# A nanobody against the BRCT domain of Anaplasma phagocytophilum DNA ligase

The surface this nanobody covers on its target, the BRCT domain of Anaplasma phagocytophilum DNA ligase, consists mostly of loops, with some strand and helix. Every structure and outcome here is a computed prediction, not a laboratory measurement.

Target sequence: ETASPISGKTIVFTGVLEDMSRNEAAKYAETLGAKVGNTVTTKTDILVAGSNSGSKLDTARKLGIQVMNESEWKDLLKTVSNSE

Starting binder: EVQLVESGGGVVQPGGSLRLSCAASGFTISNLIMYWYRQAAGIERELIASISRDGNTRYVKSVKGRFTISRDNSENTMYLQMNSLRAEDTGLYYCAKLPYSSDGTEKPSSSSPFYWGQGTLVTVSS

Structure prediction before any mutation:
């Protein structure tokens, strides 16, 4: 039972991440208690968008879903991993 | 301009109740994850509750069953109902959101991934 800011939240990754693969990012998110989805829906809480993001980014903007870039995602990870 | 204003804090005896409010302006809370954090003196802020876009709530173990987070989208306001208060609940309570937005109106902060309110003080003492 993880007390992270993304615990129980649904996250979708899209595009190309420079410092980690999307698979690595999904793994980290799941470790912190998040659910990782493959498509953007009204249940999506956060879209993490790398470069060359396509229709998922457009859908997230249309639905009003919070969007993060890779730098912002890494900053969020720092807030939950600094206690190690 | 984005603003979060907490209110409803005060002094209460152990076992008492308080309801905190977080009034948001400059954005609409209905589409966002919203959070409550608290900070005791000399300690880093700790997450205590969150409410997701679809209304699902989560709580840390120390407050689960005693605190209830809720949101009134028509008032653009989030609440924290705190029951069965204990001395260890004393602290400064902050509402928070992530600083990033799908419409691009908010800028990320290099010093924190969260946008914070000013805080409201809760003191639980006998």
């Amino acid at each position: 039972e993880t007390a992270s800011p993304i615990s129980g939240k649904t996250i979708v990754f899209t595009g190309v991440l420079e410092d980690m693969s999307r698979n690595e990012a999904a793994k980290y998110a799941e470790t912190l208690g998040a659910k990782v989805g493959n498509t953007v829906t009204t249940k999506t809480d956060i879209l993490v968008a790398g470069s060359n993001s396509g229709s998922k980014l457009d859908t997230a903007r249309k639905l009003g879903i919070q969007v993060m870039n890779e730098s912002e995602w890494k900053d969020l990870l720092k807030t939950v991993s600094n206690s190690e | 301009e984005v603003q979060l204003v907490e209110s409803g804090g005060g002094v209460v005896q152990p076992g008492g109740s308080l309801r905190l409010s977080c009034a948001a302006s400059g954005f609409t809370i209905s589409n966002l994850i919203m959070y409550w954090y608290r900070q005791a003196a000399g300690i880093e802020r700790e997450l205590i509750a969150s409410i997701s876009r679809d209304g699902n709530t989560r709580y840390v173990k120390s407050v689960k069953g005693r605190f209830t987070i809720s949101r009134d989208n028509s008032e653009n306001t989030m609440y924290l109902q705190m029951n069965s208060l204990r001395a260890e609940d004393t602290g400064l309570y902050y509402c928070a959101k992530l600083p990033y937005s799908s419409d691009g109106t908010e800028k990320p902060s290099s010093s924190s991934p969260f946008y914070w309110g000013q805080g409201t003080l809760v003191t639980v003492s006998s």

Numbering runs sequentially along each chain and follows no antibody scheme. Each mutant is made from the template, the best design so far.

## 1. S52Q + R53H

In CDR2, binder Ser52 grazes target Lys9 and Asp45, while Arg53 hydrogen-bonds to target Asp45 and Leu63 and rests on Ile65. Owing to these swaps, the modelled complex weakens greatly. No reliable binding geometry emerges; losing arginine's reach may matter, but neither swap is tested alone.

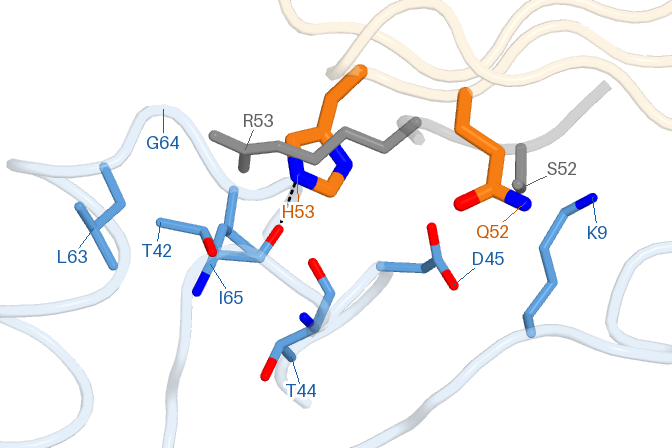
S52Q + R53H near target Lys9, Asp45 and Ile65, with old side chains gray, new ones orange and target residues blue. In every panel, a dashed line is a polar contact in that particular model; the text follows the consensus of the predictions, so the two can differ.

## 2. N56S + Y100R

Binder Asn56 (CDR2) brushes target Lys9, and Tyr100 (CDR3) skims target Gln66, Val67 and Glu72. The pair seems to enhance predicted affinity, and this mutant becomes the template. Neither new side chain engages firmly, but binder Arg53 gains hydrogen bonds to the target backbone at Thr44 and Gly64, suggesting an indirect benefit.

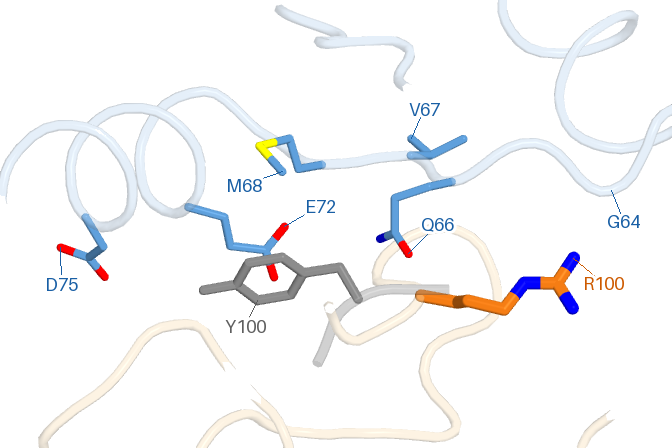
Y100R near target Gly64, Gln66 and Val67.

## 3. I33L + L98N + R100G

Binder Ile33 (CDR1) lies against target Lys9, Asp45 and Ile46. In CDR3, Leu98 meets target Met68, and Arg100 makes only glancing contact. The mutant is expected to bind far less avidly than the template. It cannot be placed with confidence, perhaps because nonpolar packing is disrupted or glycine loosens the loop.

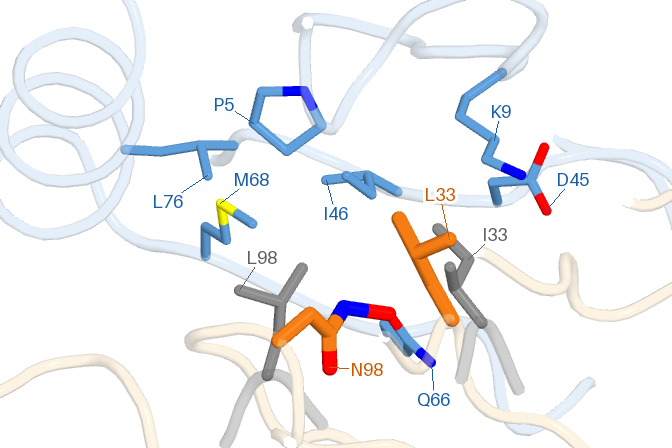
I33L + L98N near target Lys9, Ile46 and Met68.

## 4. R100V + G104Y

Binder Arg100 skims target Gly64, Gln66 and Val67; Gly104, also in CDR3, has no lasting contact. The double substitution reduces predicted affinity. Val100 makes only light contact and Tyr104 nothing steady, while binder Arg53 loses its hold on target Thr44 and Asp45, a possible cause.

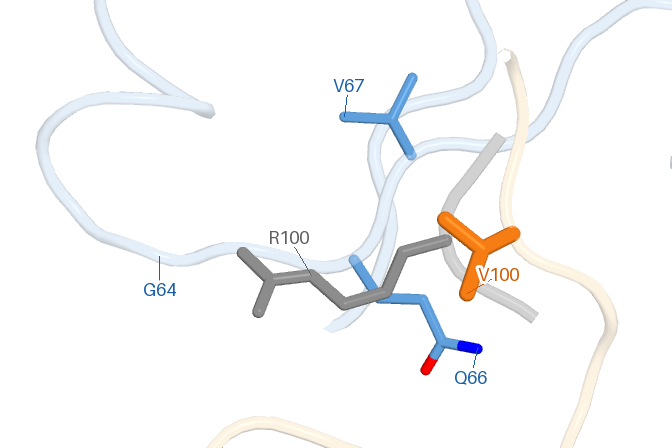
R100V near target Gly64, Gln66 and Val67.

## 5. P99N + R100V + G104Y

The same two swaps return with one at binder Pro99, whose backbone hydrogen-bonds to target Gln66. Put simply, the trio is predicted to make the binder stick far more tightly, and all three enter the template.

Asn99 only grazes target Glu72, but Val100 now nestles against target Gln66 and Met68. Binder Leu98 shifts from target Met68 to Ile46, and binder Ser101 trades a backbone bond with target Val67 for one with Glu72. Only P99N separates this from mutant 4, so it makes the difference in this background, probably by freeing CDR3 from proline's rigid backbone.

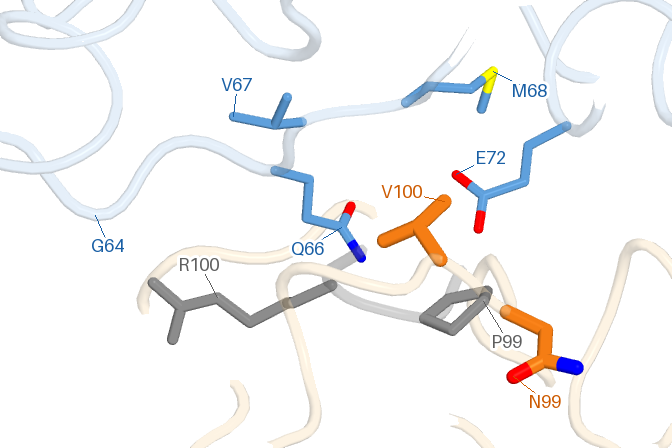
P99N + R100V near target Gln66, Met68 and Glu72.

## 6. L98T + K107R

In CDR3, Leu98 sits against target Ile46 and Leu76, and Lys107 forms a salt bridge with target Glu72. Entry note: this variant is predicted to bind far less tightly than the template. Thr98 bonds to target Gln66 and touches Met68 and Leu76; Arg107 bonds to target Ser71. These contacts apparently cannot replace leucine's packing and the salt bridge.

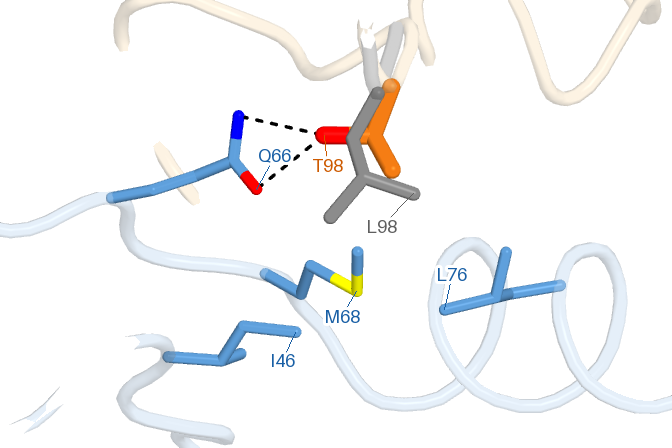
L98T near target Ile46, Gln66, Met68 and Leu76.

## 7. V100S + S102V

Binder Val100 covers target Gln66 and Met68, while Ser102 hydrogen-bonds to the backbone of target Val67. With these swaps, the modelled complex weakens. Ser100 takes over that backbone bond and Val102 still touches target Val67, but the packing at position 100 disappears, which may explain the decline.

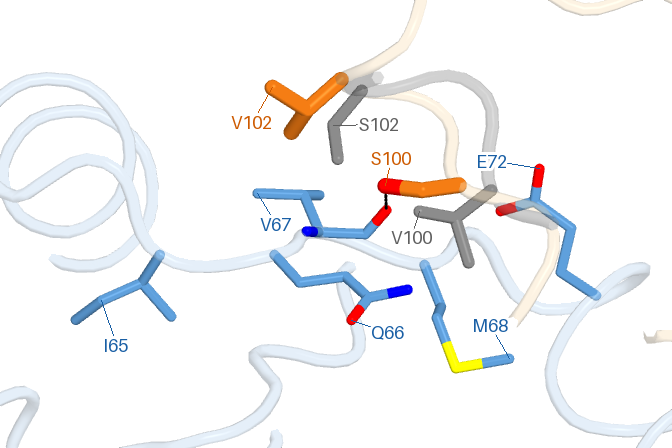
V100S + S102V near target Gln66, Val67 and Met68.

## 8. Y35F + R58S + K107N

Binder Tyr35 (CDR1) and Arg58 (CDR2) hydrogen-bond to the target backbone at Pro5 and Ser7 respectively, and Lys107 pairs with target Glu72. The swaps seem to leave predicted affinity about intact, and the template stays. All three polar links vanish, while Phe35 still rests on target Pro5. Those links may be dispensable, or offset by new packing elsewhere.

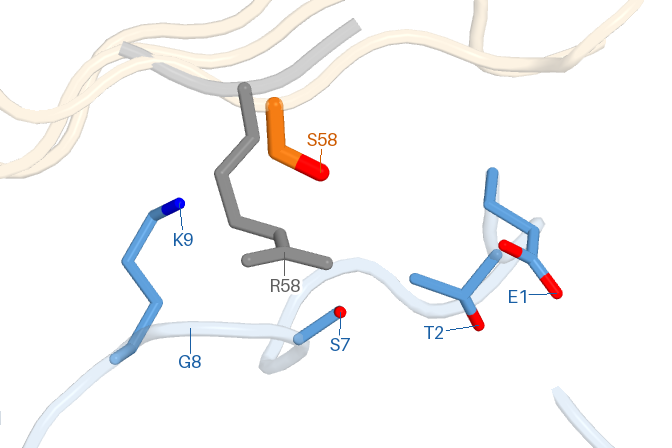
R58S near target Ser7, Gly8 and Lys9.

## 9. N31D + S50W

Binder Asn31 (CDR1) brushes target Gly64, and Ser50 (CDR2) hydrogen-bonds to target Lys9. The mutant is expected to bind far less avidly than the template. No dependable complex is found. Tryptophan plausibly overfills serine's space, though the added negative charge could contribute.

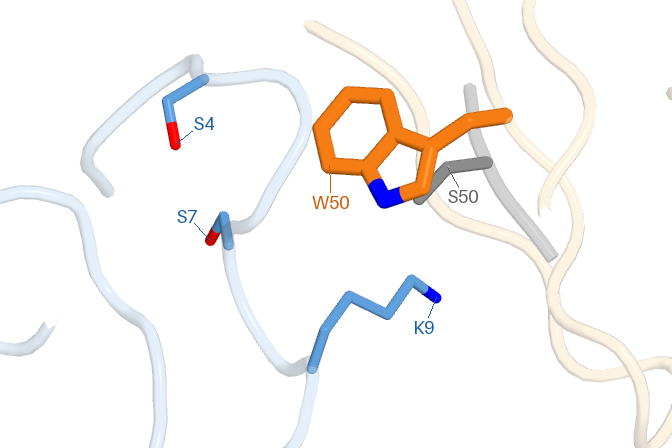
S50W near target Ser4, Ser7 and Lys9.

## 10. S50P + L98Q

Binder Ser50 bonds to target Lys9, and Leu98 contacts target Ile46 and Leu76. The substitutions sharply reduce predicted affinity. The binder's placement becomes uncertain. Proline lacks serine's hydroxyl and glutamine brings an amide to a nonpolar patch, so either could be responsible.

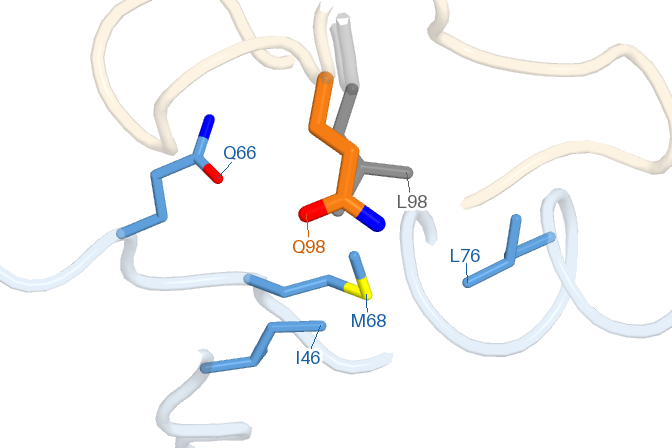
L98Q, overlaid on the template's pose, near target Ile46, Met68 and Leu76.

## 11. Y35W + S52R + S101A

Binder Tyr35, Ser52 and Ser101 hydrogen-bond to target Pro5, Lys9 and Glu72 respectively. Put simply, these swaps make the modelled binder stick far less tightly. Trp35 keeps tyrosine's contacts, Arg52 gains a salt bridge with target Asp45, and Ala101 retains only its backbone bond. Binder Arg53 and Ser102 lose bonds to target Asp45 and Val67, suggesting that the swaps unsettle their neighbours.

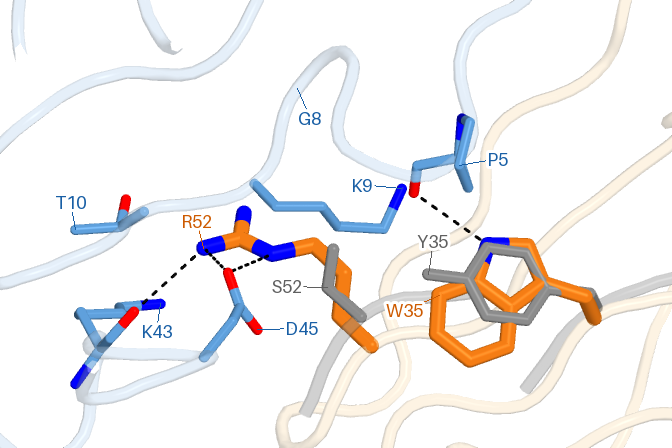
Y35W + S52R near target Pro5, Lys9, Lys43 and Asp45.

## 12. K107L + P113Y

In CDR3, Lys107 pairs with target Glu72, and Pro113 lies on the target helix at Asp75, Leu76 and Thr79. This variant is predicted to bind far less tightly than the template. Leu107 finds no steady partner, Tyr113 touches only target Asp75, and binder Leu98 and Phe114 both leave target Leu76. Since mutant 8 tolerates losing the salt bridge, disturbed helix packing is the likelier cause.

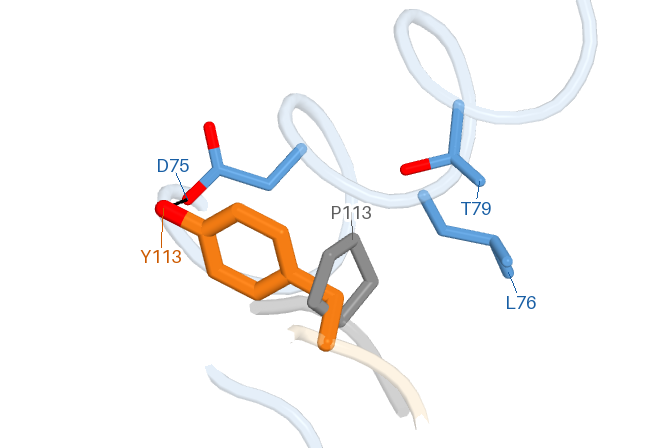
P113Y near target Asp75, Leu76 and Thr79.

## 13. L32M + V100Y + D103N

Binder Leu32 (CDR1), Val100 and Asp103 (CDR3) all contact target Gln66, and Val100 also meets target Met68. Owing to these swaps, the computed complex weakens. Met32 and Tyr100 stay on target Gln66, but Tyr100 misses target Met68 and Asn103 drops aspartate's hydrogen bond. Either loss might matter.

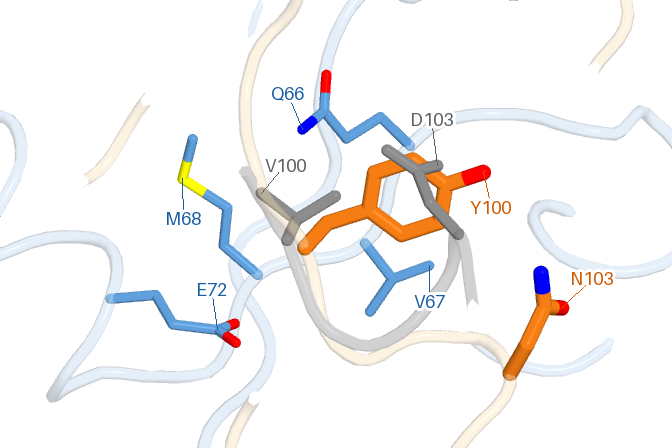
V100Y + D103N near target Gln66, Val67 and Met68.

## 14. L32D + I33H

Binder Leu32 leans on target Gln66, and Ile33 on target Lys9, Asp45 and Ile46. The pair seems to diminish predicted affinity severely. No convincing arrangement results, probably because polar side chains are costly to bury where aliphatic ones sat.

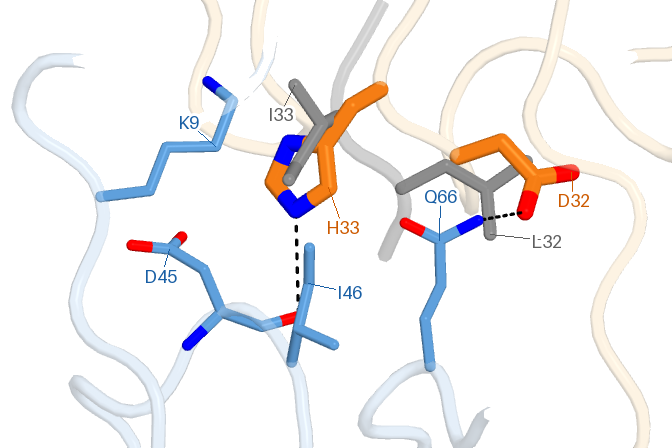
L32D + I33H near target Lys9, Asp45, Ile46 and Gln66.

## 15. S52N + R58K + S102F

Binder Ser52, Arg58 and Ser102 hydrogen-bond to target Lys9, Ser7 and Val67 respectively. The mutant is expected to bind far less avidly than the template. Asn52 adds contacts, but Lys58 and Phe102 touch the target without bonding to its backbone, and binder Asp103 loses its bond to target Gln66. As mutant 8 tolerates losing Arg58, phenylalanine disturbing CDR3 is a plausible explanation.

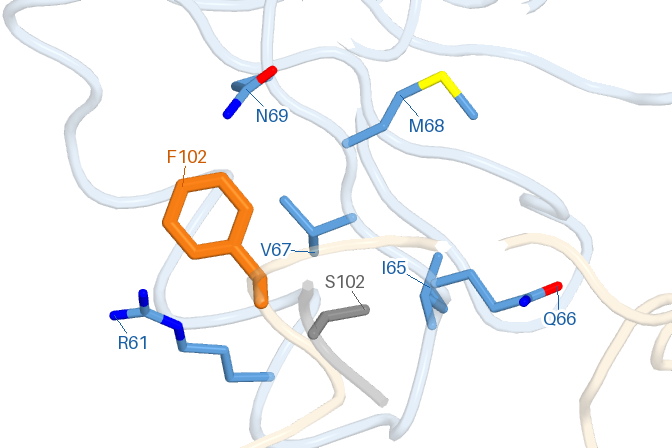
S102F near target Gln66, Val67 and Asn69.

## 16. D54H + V100Y + D103T

Binder Asp54 (CDR2) forms a salt bridge with target Lys43, Val100 covers target Gln66 and Met68, and Asp103 bonds to target Gln66. The substitutions reduce predicted affinity. His54 merely grazes target Lys43 and Asp45, Tyr100 meets target Val67 instead of Met68, and Thr103 disengages. The resemblance to mutant 13 points toward positions 100 and 103, though the lost salt bridge may contribute.

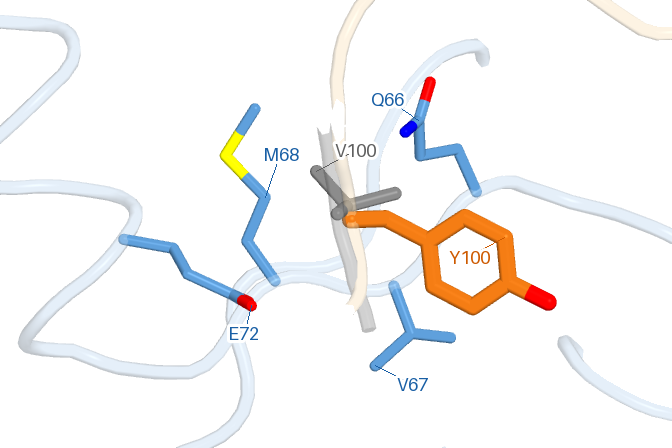
V100Y near target Gln66, Val67 and Met68.

## The best design and what the target wants

Mutant 5 is the best overall, carrying N56S + P99N + Y100V + G104Y relative to the start. It is predicted to bind far better than the starting binder, with moderate confidence in its interface.

Final sequence: EVQLVESGGGVVQPGGSLRLSCAASGFTISNLIMYWYRQAAGIERELIASISRDGSTRYVKSVKGRFTISRDNSENTMYLQMNSLRAEDTGLYYCAKLNVSSDYTEKPSSSSPFYWGQGTLVTVSS

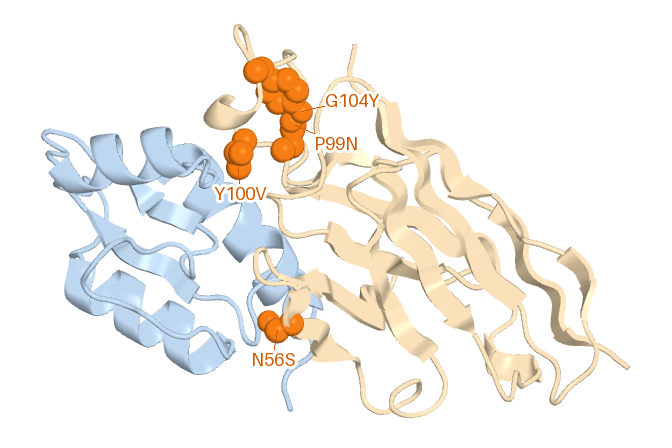
The final complex, with the target pale blue, the binder pale orange and side chains that differ from the start as orange spheres.

The predictions favor nonpolar packing: binder Ile33 and Leu98 on target Ile46, binder Leu32 and Val100 around target Gln66, and binder Pro113 and Phe114 on target Leu76. Valine at 100 packs well once asparagine replaces proline at 99, the only swap whose effect is isolated.

Around this core they favor small polar side chains: binder Ser50 and Ser52 at target Lys9, and binder Ser101, Ser102 and Asp103 at target Glu72, Val67 and Gln66 respectively. The binder's Tyr35 hydroxyl, Arg58 and Lys107 appear more negotiable.

Although the evidence comes from combined swaps, the predictions argue against polar replacements at binder positions 32, 33 and 98, and against bulky ones at 50, 52, 100, 102 and 113.